The target was the sulfurtransferase complex subunit TusC.

Target sequence: MHKKFLFVLRKPPFNGVSMQETLDSVLTIAAFDQAVSLLLLDDGVFQLKNGQQPDRFGMKDTAAVFGALEIYDIHDIRVEVESLQERGLKPRDLCLPVREIYRKDVAGYMKEFDVVLAG

Starting antibody Fv, numbered sequentially along each chain: VH: EVQLVQSGAEVKKPGSSVKVSCKASGGTFSQYATSWVRQAPGQGLEWMGAIFLKHDNINYAQKFQGRVTITADESTSTAYMELSSLRSEDTAVYYCARVNINKQDLDYWGQGTLVTVSS VL: NFMLTQPHSVSESPGKTVTISCTRSSGNIGNIFIQWYQQRPGSAPTTVIYENKKRPSGVPDRFSGSIDSSSNSASLTISGLKTEDEADYYCQSLLSYSFIAIFGGGTKLTVL

The predicted pose of the binder on its target:
Amino acid sequence: MHKKFLFVLRKPPFNGVSMQETLDSVLTIAAFDQAVSLLLLDDGVFQLKNGQQPDRFGMKDTAAVFGALEIYDIHDIRVEVESLQERGLKPRDLCLPVREIYRKDVAGYMKEFDVVLAG
Amino acid sequence: EVQLVQSGAEVKKPGSSVKVSCKASGGTFSQYATSWVRQAPGQGLEWMGAIFLKHDNINYAQKFQGRVTITADESTSTAYMELSSLRSEDTAVYYCARVNINKQDLDYWGQGTLVTVSS
Amino acid sequence: NFMLTQPHSVSESPGKTVTISCTRSSGNIGNIFIQWYQQRPGSAPTTVIYENKKRPSGVPDRFSGSIDSSSNSASLTISGLKTEDEADYYCQSLLSYSFIAIFGGGTKLTVL
Repeated sequence: MHKKFLFVLRKPPFNGVSMQETLDSVLTIAAFDQAVSLLLLDDGVFQLKNGQQPDRFGMKDTAAVFGALEIYDIHDIRVEVESLQERGLKPRDLCLPVREIYRKDVAGYMKEFDVVLAG
Repeated sequence: EVQLVQSGAEVKKPGSSVKVSCKASGGTFSQYATSWVRQAPGQGLEWMGAIFLKHDNINYAQKFQGRVTITADESTSTAYMELSSLRSEDTAVYYCARVNINKQDLDYWGQGTLVTVSS
Repeated sequence: NFMLTQPHSVSESPGKTVTISCTRSSGNIGNIFIQWYQQRPGSAPTTVIYENKKRPSGVPDRFSGSIDSSSNSASLTISGLKTEDEADYYCQSLLSYSFIAIFGGGTKLTVL
């Protein structure tokens, strides 16, 4: 059955292991031909922030990894507008052009998916 | 009242170049991508490329790689498309269109610019 | 990238219903959003459906969009056909990260 998965990213890329696990899960599900969407909330907006993070904590620039999402047919990435505003971020500060969603609409949006996973 | 106004029709010789302008009004230019789409007489819509200043993103259709240059001037809210090494098969109506990322559509189109390439 | 394939033409009588298909060549139709445009002669295209089934303000509800995963296709359905619906119709999908707009080849609708 073709299920709709939503990955909700709420935490910044602080631990490279945690970020790698999220990305591995997203790519694995996409490789099994399931529909995958991403939603960035709270500090999760930093997962896509421009600004190279050299290998200080074993993390790489996540822009290259998320840039591969199109290859895996992942086209629905959204960011909560209020989460950006509260952190002084603009869409230009993100490495990918992403769709916007207002906080009031997030709960209803999550209900459109068969599986909602925390990142 | 979003409006896209394009430069006027042009007649060109083979081997020359054409630069079509697209001035946007009634919206925030940098918040939307500008797409270029052409249509040869009696033919379908053919995507040429797009520019999105908000994320410093420029992409071209592979067919036009090396011949097309798309630029934009935020201060004048104007996008430009330049096509070089013109051939008779480049005779077409050239459209600019605003991309609404959230709706996924090209929601406003310019009036079109006829470019005729003949000896 | 993938291709979107449409029939070259369809025709139907006023008051009837027509369906225009848009088939995705590779990957799942359910992973993308399909837009539909109407283009009358001499005019730029206008959106009649976005995000598979949503109508812009001013588009009558006799225009509807749907997705069929089993045939890997989207459809534009126009009920209660009017002579003013005679136009070319294009399906399209946007590749979000690159703004590549993939258009179908277009379908000429004749209302007889």

Binding was never measured; all structures and outcomes here were computed predictions.

For the variant with valine in place of light Phe33, in CDR-L1, predicted binding was far worse than for the starting design. The phenylalanine had rested against target Asp76 and Arg99, whereas the variant could not be placed reliably. Valine was probably too small to cover that surface, and the starting sequence remained the working design.

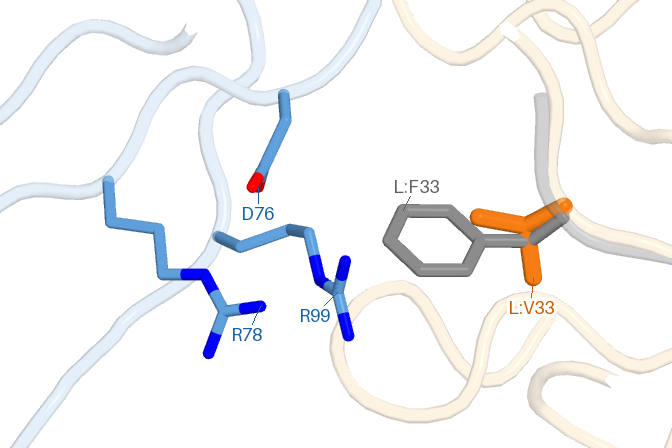
Valine (orange) in place of light Phe33 (gray), overlaid on the earlier pose, with target Asp76, Arg78 and Arg99 (blue). Here and below, any dashes link polar atoms that lie close in one sampled model; the description keeps to bonds found in a majority of the models.

When phenylalanine was introduced in place of light Tyr97, in CDR-L3, predicted binding improved. The ring kept its contacts with target Leu69, Glu70 and Ile77 and added Phe66, His75 and Pro97. A hydrogen bond to the target Ile74 backbone disappeared, while the residue's own backbone bonded to target Glu70. Losing the hydroxyl plausibly let the ring settle into this largely nonpolar patch. The replacement was kept.

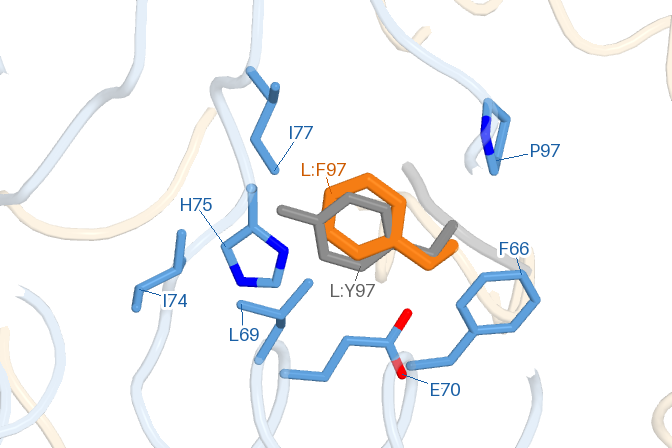
Phenylalanine in place of light Tyr97, with target Phe66, Leu69, Glu70, Ile74, His75, Ile77 and Pro97.

Glycine in place of neighboring light Ser96 yielded a binder expected to grip far less firmly than the working design. Serine had touched target His75 and hydrogen-bonded to its backbone; with glycine, no dependable binding arrangement emerged. Removing the side chain may have cost packing and loosened the loop, and serine stayed.

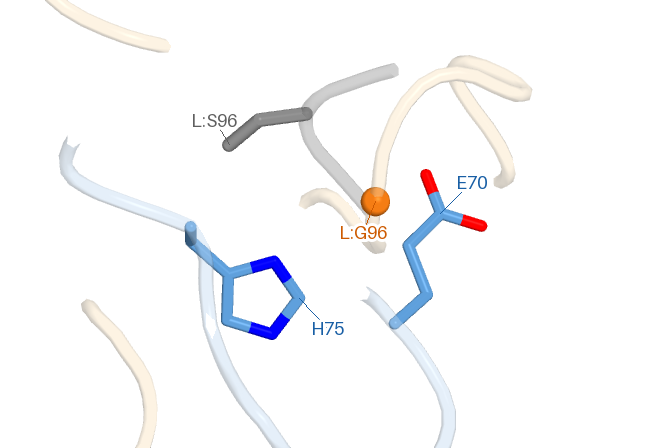
Glycine in place of light Ser96, overlaid on the earlier pose, with target Glu70 and His75.

What proline in place of heavy Asn102, in CDR-H3, did was sharply reduce predicted binding. Asparagine had hydrogen-bonded through its backbone to target Arg99 and also bonded to the target Glu100 backbone. Proline lacks an amide hydrogen and restricts the chain, which could explain why the variant's position was uncertain. It was discarded.

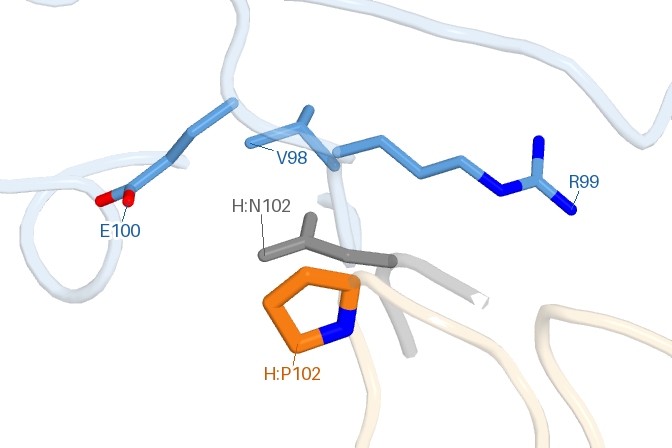
Proline in place of heavy Asn102, with target Val98, Arg99 and Glu100.

For the variant with leucine in place of light Phe99, in CDR-L3, the modelled interface bound worse. Phenylalanine had lain against target Pro97, but leucine only grazed target Glu70. Aromatic faces pack well on proline rings, so hydrophobicity alone was apparently insufficient. The working design stood.

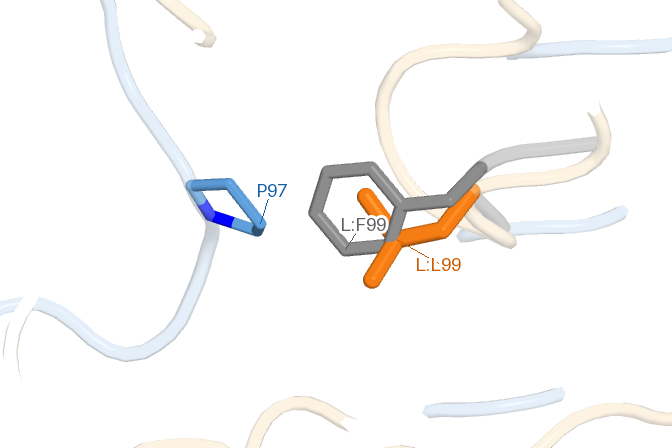
Leucine in place of light Phe99, with target Pro97.

When leucine was put in place of heavy His55, in CDR-H2, computed binding weakened greatly. Histidine had hydrogen-bonded to the target Leu94 backbone and lain along target Cys95, Leu96 and Pro97. The variant found no convincing fit, perhaps because a branched side chain could not stand in for a flat ring, and was dropped.

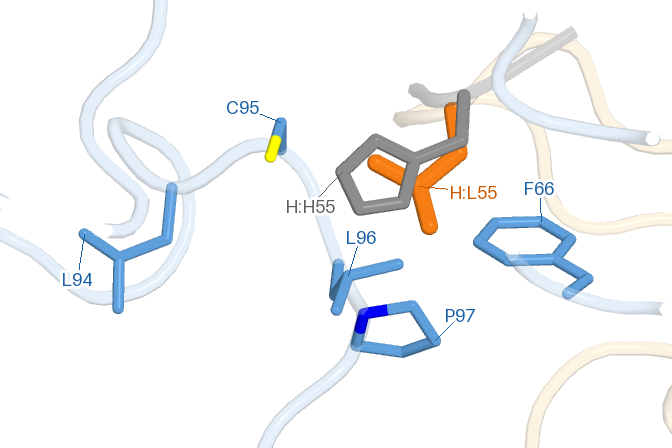
Leucine in place of heavy His55, overlaid on the earlier pose, with target Phe66 and Leu94 through Pro97.

Phenylalanine in place of heavy His55 yielded a binder predicted to grip about as firmly as the working design. It preserved the packing on target Cys95, Leu96 and Pro97 without histidine's hydrogen bond. This suggested that the ring mattered most, although new bonds from heavy Lys54 to the backbones of target Arg92 and Leu94 may have compensated. Histidine was retained.

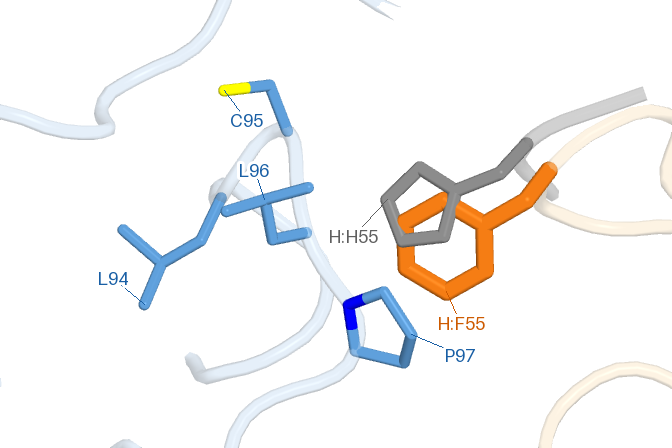
Phenylalanine in place of heavy His55, with target Leu94 through Pro97.

The effect of leucine in place of heavy Lys54, also in CDR-H2, was to boost predicted binding. Both side chains leaned on target Arg92, so the contacts alone did not explain the gain. Removing a positive charge beside arginine may have relieved repulsion. Leucine joined the working design.

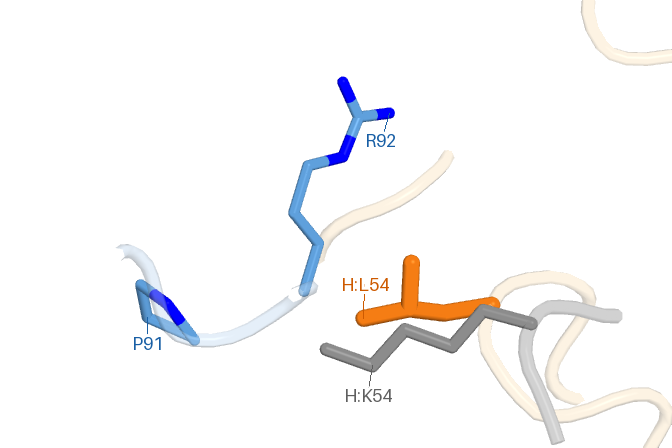
Leucine in place of heavy Lys54, with target Pro91 and Arg92.

For the next round's variant, with aspartate in place of light Asn31 in CDR-L1, the interface was predicted to bind worse. Asparagine had hydrogen-bonded to target His2, Asp33 and the Ala35 backbone. Of these bonds, aspartate kept only the first, and it brought a negative charge close to target Asp33 and Asp73. The acidic patch seemed to prefer a neutral hydrogen-bond donor, and asparagine stayed.

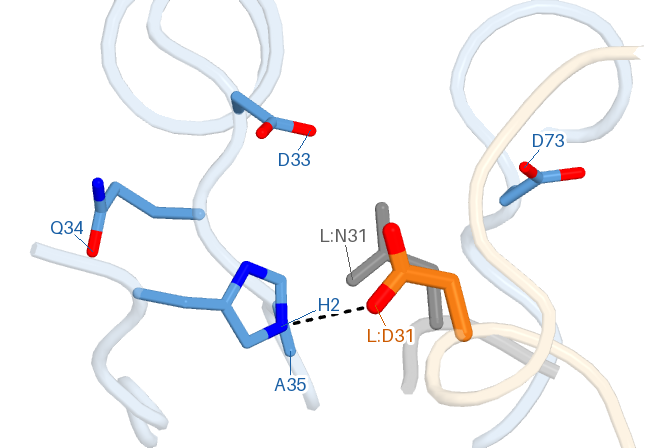
Aspartate in place of light Asn31, with target His2, Asp33, Gln34, Ala35 and Asp73.

When aspartate was introduced in place of heavy Gln31, in CDR-H1, modelled binding improved. Glutamine had made no lasting contact with the target. Aspartate formed a salt bridge with target Arg92, which also gained a hydrogen bond with heavy Ser30. The complementary charge probably accounted for the gain, and the replacement was carried forward.

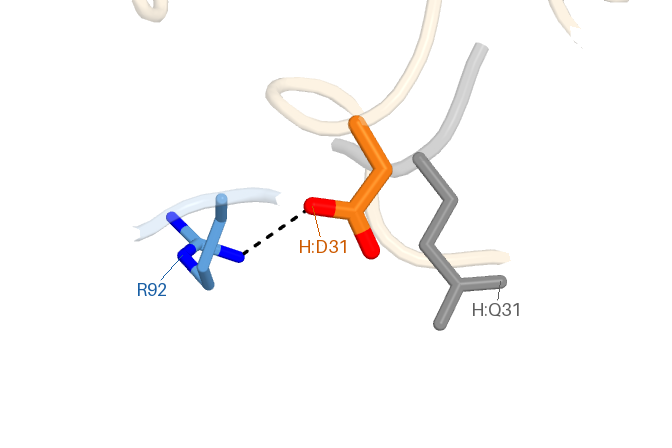
Aspartate in place of heavy Gln31, with target Arg92.

Alanine in place of light Ser96 gave a binder expected to hold about as firmly as the working design. The bond to the target His75 backbone was lost, but alanine still touched that residue and bonded to it through its own backbone. Set beside glycine, this implied that a small side chain mattered more than the hydroxyl, though heavy Gln104 also picked up a bond to the target His75 backbone. Serine was retained.

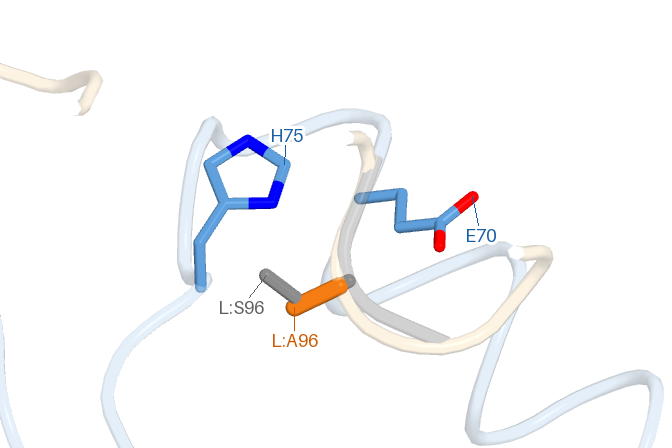
Alanine in place of light Ser96, with target Glu70 and His75.

What leucine in place of heavy His55 did, when retried on the updated working design, was again cut predicted binding severely. Histidine had engaged target Leu94, Leu96 and Pro97, whereas leucine lay on a different patch, at target Ala64, Gly67, Ala68 and Ile71. Heavy Ser30 and light Asn31 also lost hydrogen bonds. A ring appeared necessary to hold the loop in position, and the replacement was rejected.

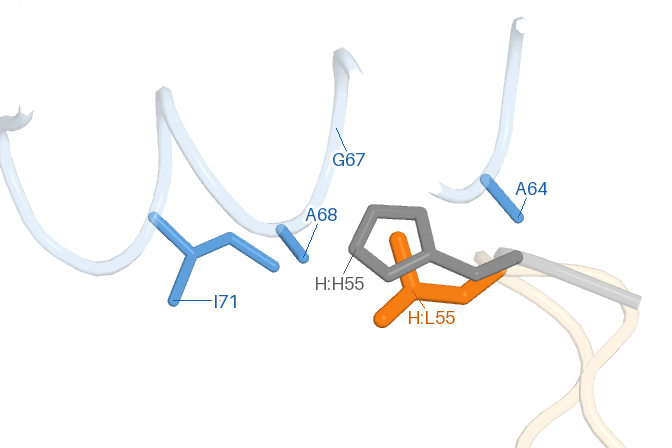
Leucine in place of heavy His55, with the old binder overlaid on the new pose beside target Ala64, Gly67, Ala68 and Ile71.

For the variant with tyrosine in place of heavy His55, computed binding was little different. Tyrosine gave up the bond to the target Leu94 backbone but covered target Cys95, Leu96 and Pro97, supporting the inference that this site favored an aromatic ring. The working design was unchanged.

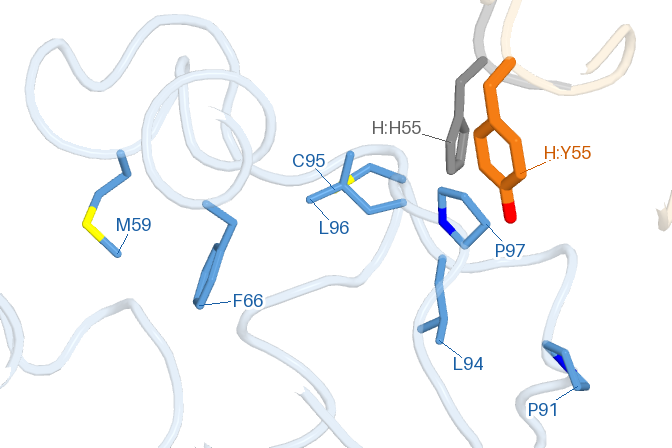
Tyrosine in place of heavy His55, with target Met59, Phe66, Pro91 and Leu94 through Pro97.

When lysine was put in place of heavy Asn102, predicted binding weakened drastically. The binder adopted a different pose, with lysine touching target Ile71 and bonding to its backbone instead of engaging target Arg99 and Glu100. A long, positive side chain was probably ill suited to the original site beside an arginine. Asparagine was kept.

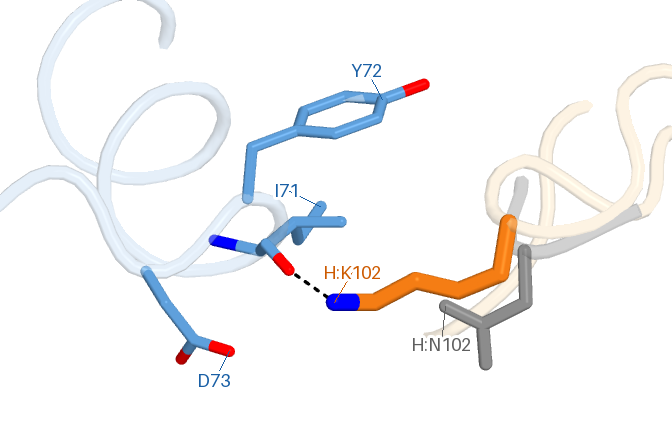
Lysine in place of heavy Asn102, with the old binder overlaid on the new pose beside target Ile71, Tyr72 and Asp73.

Tyrosine in place of light Phe33 yielded a binder predicted to grip about as firmly as the working design. It stayed against target Asp76 and added hydrogen bonds to target Asp76 and Arg78. However, packing on target Arg99 was lost, as was the bond from the light Ser96 backbone to target His75. Gains and losses may have cancelled, and phenylalanine remained.

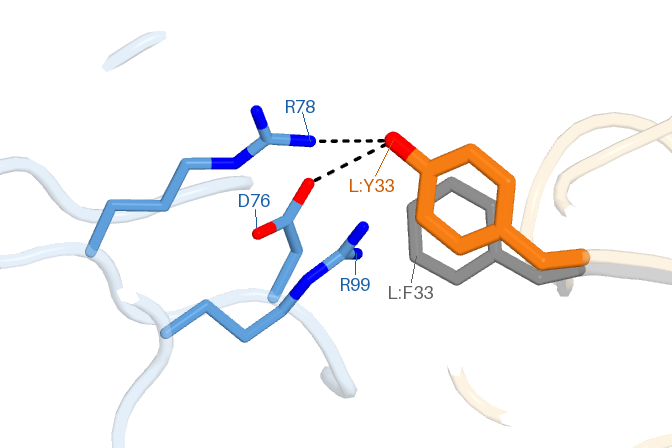
Tyrosine in place of light Phe33, with target Asp76, Arg78 and Arg99.

The best design in the series carried phenylalanine in place of light Tyr97, leucine in place of heavy Lys54 and aspartate in place of heavy Gln31. Its predicted binding was far better than that of the starting design.

Final sequence: VH: EVQLVQSGAEVKKPGSSVKVSCKASGGTFSDYATSWVRQAPGQGLEWMGAIFLLHDNINYAQKFQGRVTITADESTSTAYMELSSLRSEDTAVYYCARVNINKQDLDYWGQGTLVTVSS VL: NFMLTQPHSVSESPGKTVTISCTRSSGNIGNIFIQWYQQRPGSAPTTVIYENKKRPSGVPDRFSGSIDSSSNSASLTISGLKTEDEADYYCQSLLSFSFIAIFGGGTKLTVL

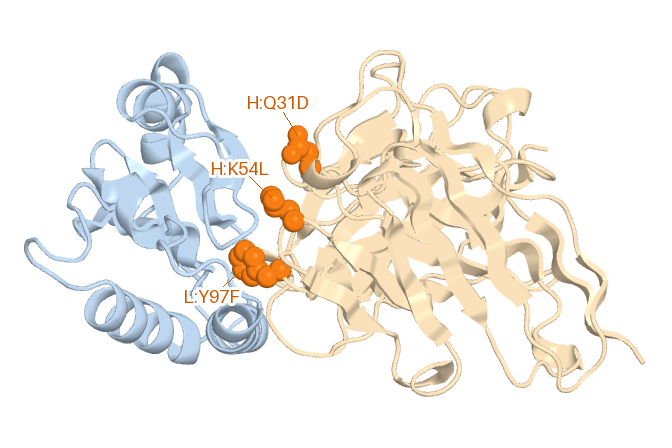
The final complex, with the target in pale blue, the binder in pale orange and side chains that differ from the start as orange spheres.

Taken together, the predictions favored aromatic rings at four positions: phenylalanine rather than tyrosine at light 97, in the nonpolar patch around target Leu69 and Ile77; phenylalanine at light 99, against target Pro97; histidine, phenylalanine or tyrosine at heavy 55, along target Leu96 and Pro97; and phenylalanine or tyrosine at light 33, against target Asp76. Near target Arg92, they favored an acid at heavy 31 and uncharged leucine at heavy 54. Asparagine suited the hydrogen-bonding sites at light 31 and heavy 102, while serine or alanine served at light 96. They disfavored aliphatic replacements for the rings at light 33, light 99 and heavy 55, glycine at light 96, proline or lysine at heavy 102, and charges placed beside like charges on the target.